The starting design is a 77-residue minibinder against an ABM domain-containing protein from Gemmatimonas.

Target: MARALTIVERQVPDAERAAYFAALPQRKQRASAVPAHFWVFEHASERGRFIEFTEAGSETELAAVHGQDMSASCWHEVQGG

Starting binder: MTIEELIKGLREVAAELAKEGWIMIDVIEPEWSEKQKADDIEKGLNGIAAIASPETQRKADALFSKVREFKAALAAS

In silico complex, binder last:
């Protein structure tokens, strides 16, 4: 039952920004169907710099969200304070 | 708390995060069930906690407890 996580930093050019935002709800819906969770944050001062969190109950589910093996980029939940 | 209050709470914590340099992109689907929304809020809070200052992490953790209470109450009904 190890939760699995990818954190992807992405730079989105201004020309692609509108398409990037328009695709986010679909990416979130697809993640939820796996099931997984997808959340995105943008850097407040570095426009177009995003961090994308994808979290699932297993590496298999995480790979399904990404459409590829993510074991080399995967983080596992650590219990801690 | 209601699901609407939890969403408002998430957005309030996200507003604190924005002061620290990260803006949450909120895409919670209005069509989702309360369970789906609560599950998603929980994971959004995990994302906030992963990048936030200790003060904002504490606020996220407090709301996380409320989300878990909501989910427990939902499962009991």
């Amino acid at each position: 039952m190890a939760r699995a996580l990818t954190i992807v930093e992405r730079q989105v050019p201004d020309a692609e920004r509108a398409a990037y935002f328009a695709a986010l709800p679909q990416r979130k819906q697809r993640a939820s169907a796996v099931p997984a969770h997808f959340w995105v944050f943008e850097h407040a001062s570095e426009r177009g710099r995003f961090i994308e969190f994808t979290e699932a109950g297993s590496e298999t589910e995480l790979a399904a969200v990404h459409g590829q093996d993510m074991s080399a980029s995967c983080w596992h939940e650590v219990q801690g304070g | 708390m209601t699901i609407e209050e939890l969403i408002k709470g998430l957005r309030e914590v996200a507003a604190e995060l924005a002061k620290e340099g990260w803006i949450m992109i909120d895409v919670i689907e209005p069509e989702w069930s309360e369970k789906q929304k609560a599950d998603d809020i929980e994971k959004g809070l995990n994302g906030i906690a992963a990048i936030a200052s200790p003060e904002t992490q504490r606020k996220a953790d407090a709301l996380f407890s409320k989300v878990r209470e909501f989910k427990a109450a939902l499962a009991a009904s």

The binder's short strand and flanking loops lie along a target strand, with G21, I23 and I25 making backbone hydrogen bonds to target A44, E42 and V40. Hydrophobic side chains from the strand and helices 1 and 2 gather around target W39 and F41, while binder D40 and K43 form salt bridges with target K28 and E55. All structures and outcomes here are computed predictions, and no binding was measured. Each trial is compared with the parent, the best design up to that point.

## Trial 1: A50→G

A50→G is predicted to impair binding severely. In the parent, this helix 2 alanine rests against target F53; with glycine, the binder has no reliable placement. Glycine may destabilize the helix as well as removing a small contact.

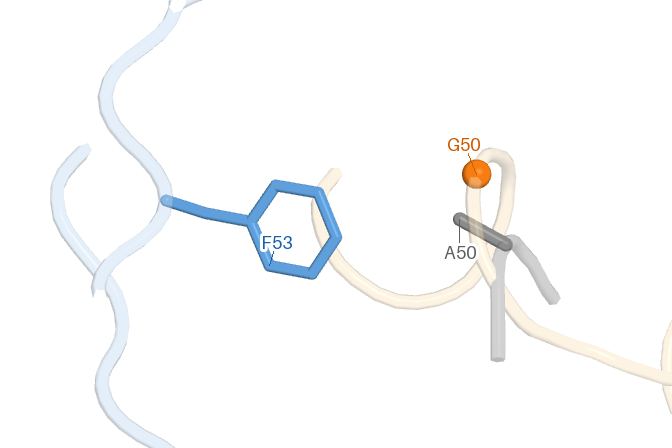
A50→G near target F53, with the old side chain in gray, the new one in orange and target residues in blue. Dashes in these pictures mark polar contacts in a single prediction; the text follows the consensus of the predictions, so the two can differ.

## Trial 2: M24→V/I25→V

With M24→V/I25→V, the modelled interaction gets weaker. V24 still touches target W39 and F41, and V25 keeps its backbone bond to target V40, but no longer reaches target F21 and L24. Binder K43 also loses its salt bridge. Shorter hydrophobic reach is a plausible cause, though the two substitutions cannot be separated.

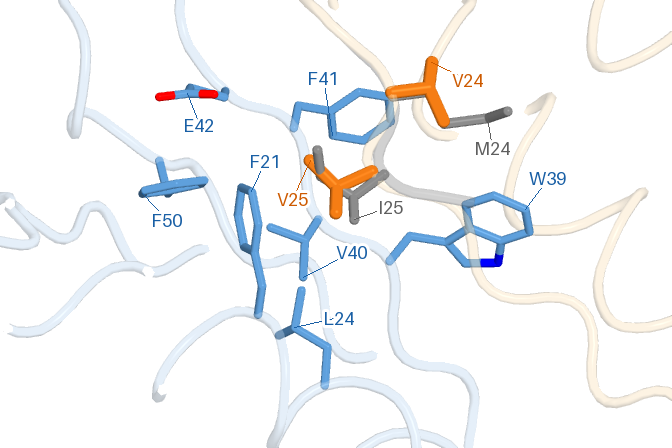
M24→V/I25→V among target F21, L24, W39, V40 and F41.

## Trial 3: D40→N

D40→N scores far below the parent. From helix 2, the aspartate pairs with target K28 and hydrogen-bonds to target H37. Asparagine is similar in shape but neutral, and the variant finds no convincing binding mode, which suggests that the charge matters.

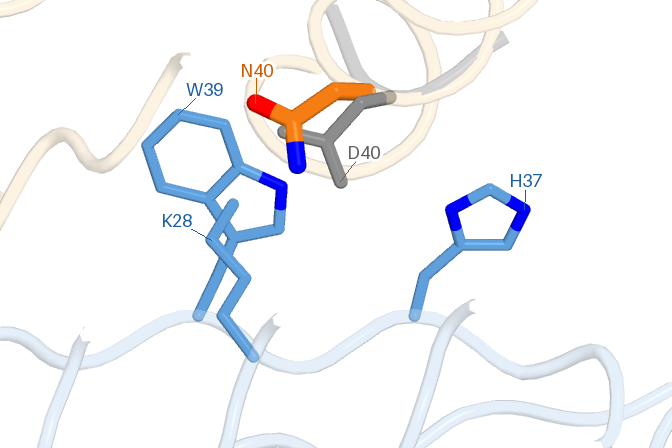
D40→N overlaid on the parent's pose, with target K28, H37 and W39.

## Trial 4: M24→A/F64→R

M24→A/F64→R is predicted to diminish binding. A24 retains target F41 but loses target W39, as does binder I28. Position 64, in helix 3, makes no lasting target contact either way. Uncovering the tryptophan may be the cost, although arginine could also disturb the binder's fold.

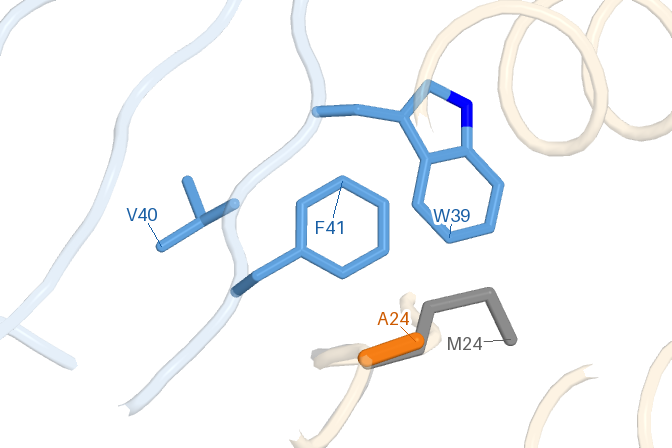
M24→A beside target W39, V40 and F41.

## Trial 5: I23→K

I23→K leaves predicted binding about the same, and the parent stays. The contact with target A44 goes, but the backbone bond to target E42 remains. This strand position seems to work mainly through its backbone.

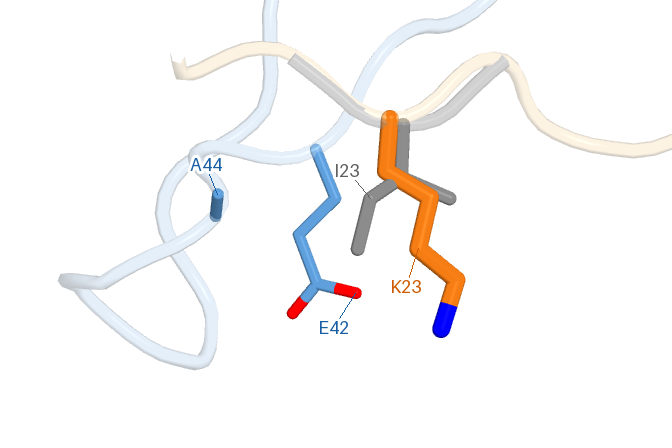
I23→K beside target E42 and A44.

## Trial 6: D39→Q

D39→Q scores level with the parent and is not kept. Either side chain at this helix 2 position only grazes target H37. A new contact between binder W32 and target S32 brings no evident benefit.

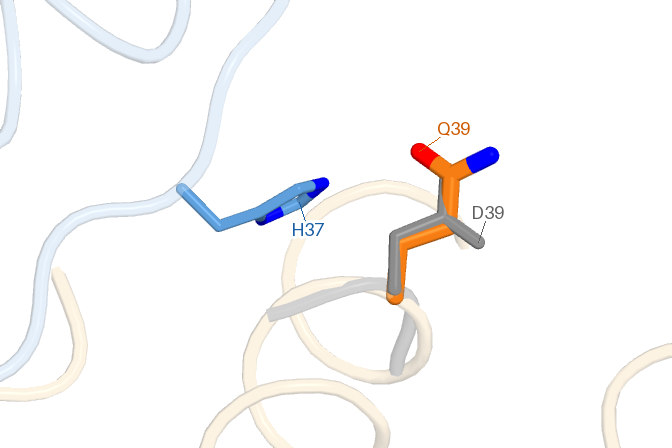
D39→Q near target H37.

## Trial 7: I48→K

The modelled interaction gets much weaker with I48→K. The helix 2 isoleucine sits against target F41, whereas the lysine variant cannot be placed with confidence. A charge is probably too costly to bury in this hydrophobic cluster.

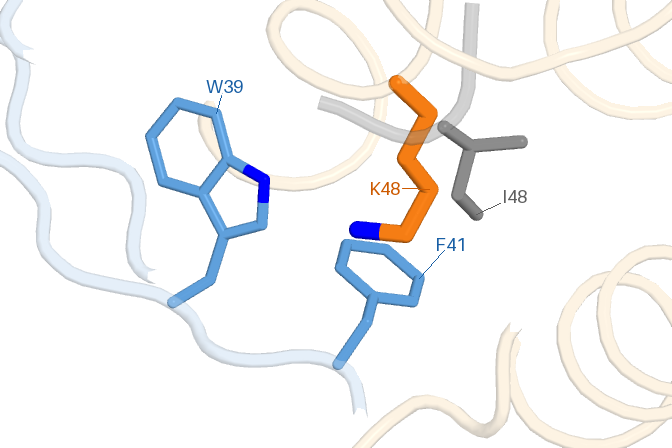
I48→K with target W39 and F41.

## Trial 8: G21→T/G44→F

G21→T/G44→F is predicted to impair binding greatly. G21, in a loop, makes a backbone bond to target A44, and G44, in helix 2, just brushes target W39 and F41. The variant has no dependable pose. Threonine might strain the loop or phenylalanine might crowd the aromatics, and either could be responsible.

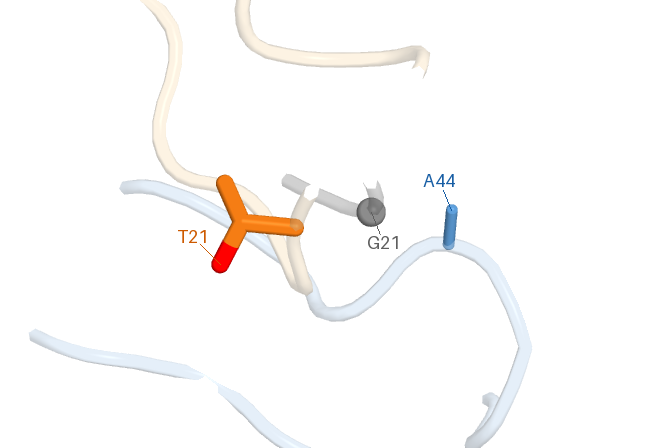
G21→T overlaid on the parent's pose, with target A44.

## Trial 9: K43→S

K43→S is predicted to improve binding, and the variant becomes the parent. The helix 2 lysine pairs with target E55 but also sits near the positive target R3. Serine hydrogen-bonds to that glutamate and still touches target H37. Relief of repulsion may outweigh the lost salt bridge. Elsewhere, binder D40 gains a hydrogen bond to target W39 and binder W32 reaches target S32, while binder A50 and I51 let go of target F53.

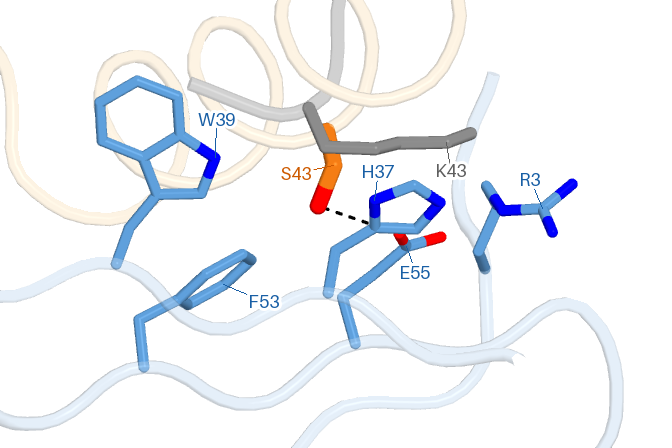
K43→S among target R3, H37, W39, F53 and E55.

## Trial 10: V27→Q/E29→P

With V27→Q/E29→P, the modelled interaction gets stronger, and both substitutions are carried forward. Packing against target K28 passes from binder position 27 to P29, whose predecessor hardly reaches the target in the parent. Binder E31 and W32 each gain a hydrogen bond to target Q29. Proline may hold this loop in a useful shape, but the credit belongs to the pair.

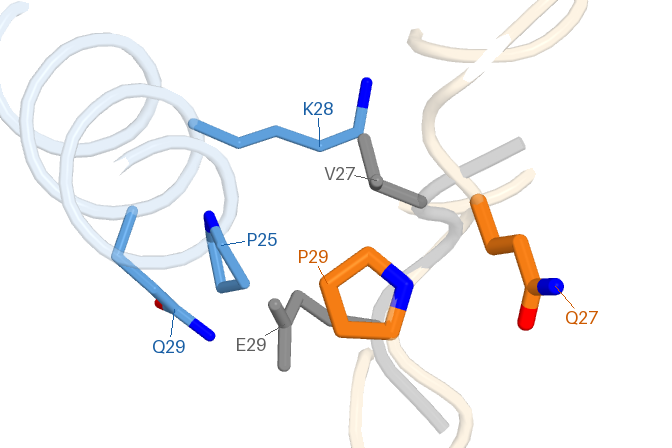
V27→Q/E29→P beside target P25, K28 and Q29.

## Trial 11: W32→K

W32→K scores far below the parent. The loop tryptophan lies across target K28, Q29 and S32, while lysine offers only a hydrogen bond to the serine. Binder P29 and E31 lose their contacts too, and D40 its salt bridge. The broad ring apparently organizes this part of the interface.

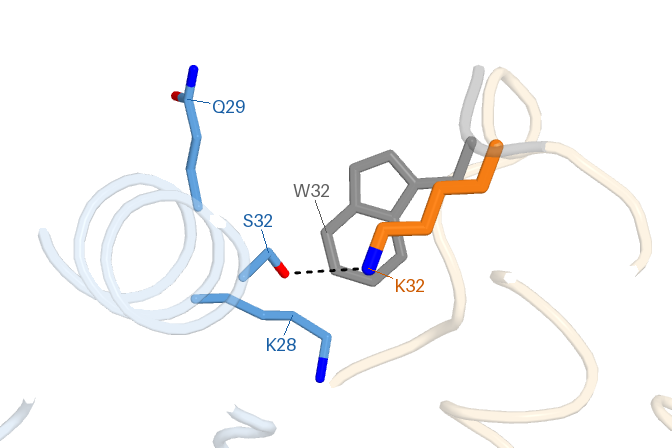
W32→K facing target K28, Q29 and S32.

## Trial 12: D39→S

D39→S is predicted to boost binding and joins the parent. Serine, like aspartate, only skims target H37; the gains are elsewhere, with binder D26 against target V40 and binder N46 against target E55. Neutral glutamine made no difference in an earlier parent, so small size may matter more than charge. The local contacts do not explain the result.

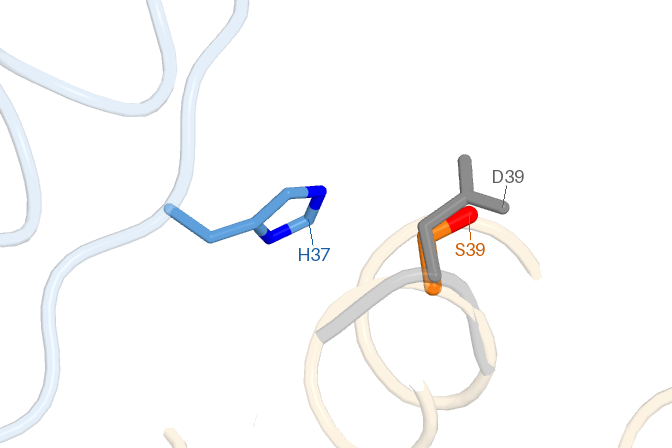
D39→S near target H37.

## Trial 13: A18→G

Predicted binding is essentially unchanged by A18→G, which is not kept. This helix 1 alanine has no persistent target contact, and glycine comes only marginally within reach of target A44. Binder I51 picks up target I51, to no clear effect.

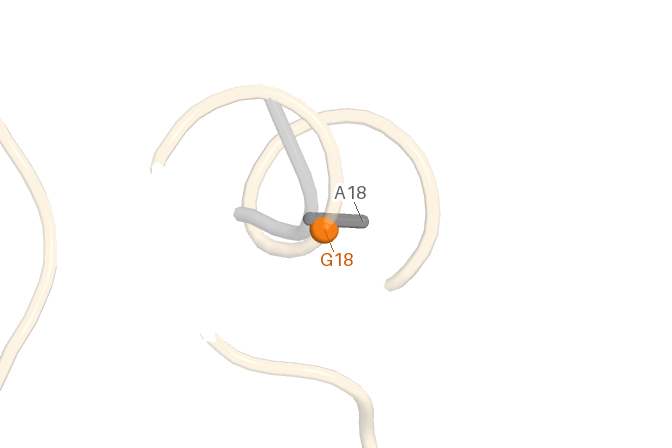
A18→G, with no target residue close enough to draw.

## Trial 14: E31→T

E31→T makes the modelled interaction weaker. The loop glutamate hydrogen-bonds to target Q29, and threonine, probably too short, makes no steady contact. Binder N46 also stops packing against target E55.

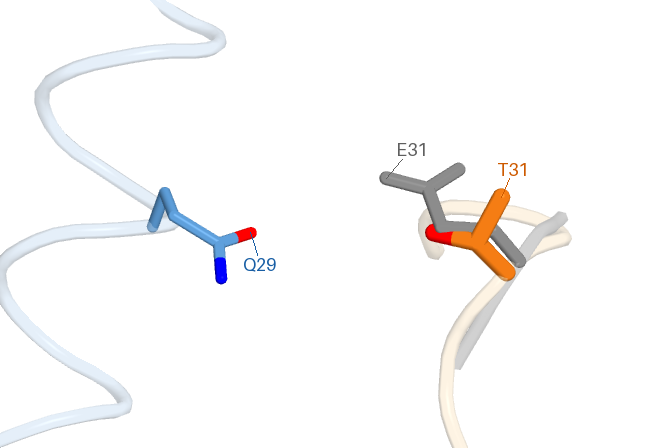
E31→T near target Q29.

## Trial 15: I25→F/E31→D

I25→F/E31→D scores about even with the parent, which stays. F25 keeps the backbone bond and trades target F41 for target F50, while D31 loses the bond to target Q29. Binder Q27 takes over from D26 against target K28, W39 and V40, though without the salt bridge. Gains and losses may cancel.

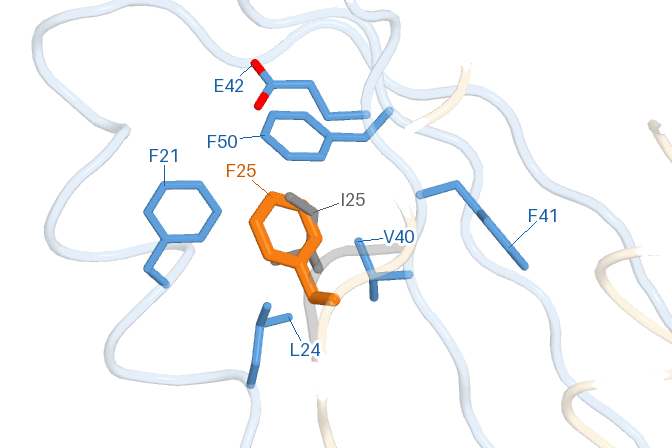
I25→F among target F21, L24, V40, F41, E42 and F50.

## Trial 16: D40→N

In the current parent, D40→N is predicted to diminish binding sharply. Asparagine still hydrogen-bonds to target K28 and H37, but the salt bridge and one hydrogen bond to target W39 disappear. Binder W22 and N46 also lose some packing. With so much of the local geometry preserved, the missing charge is again the likely cause.

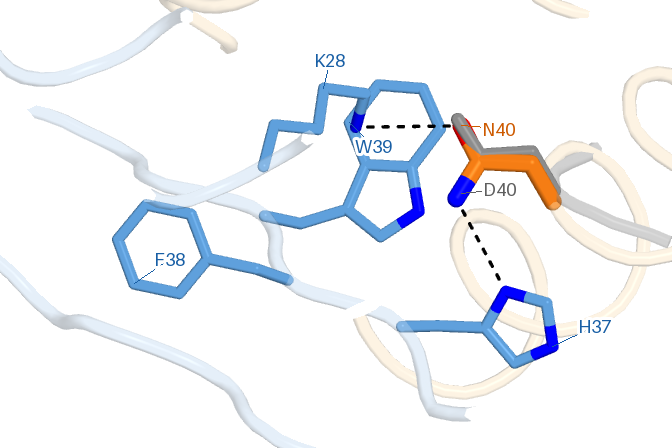
D40→N with target K28, H37, F38 and W39.

## The best design and what the target wants

The best design comes from trial 12, carries V27→Q/E29→P/D39→S/K43→S, and scores far above the start, with a confidently predicted interface.

Final binder: MTIEELIKGLREVAAELAKEGWIMIDQIPPEWSEKQKASDIESGLNGIAAIASPETQRKADALFSKVREFKAALAAS

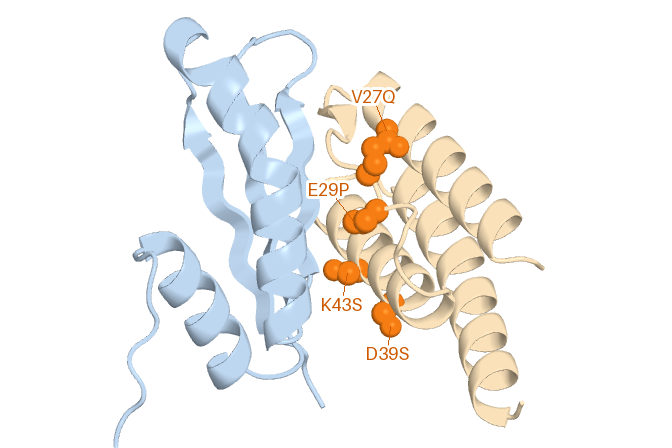
The final complex, with the target in pale blue, the binder in pale orange and side chains that differ from the start as orange spheres.

The predictions favor a binder that pairs its backbone with target V40, E42 and A44 and covers target W39 and F41 with hydrophobic side chains, here binder L10, L17, W22, M24, I25, I28, I48 and I51. Binder position 23 tolerates lysine, whereas variants that shorten position 24, each with a second substitution, fare worse.

Around that core, they favor a negative charge at binder position 40 for target K28, tryptophan at 32 against the target helix, and glutamate at 31 to reach target Q29, along with the binder's Q27/P29 pair. Small, neutral serine is preferred at binder positions 39 and 43. They argue against a positive charge near target R3, lysine at binder position 48, glycine at 50, and enlarging the glycines at 21 and 44 together.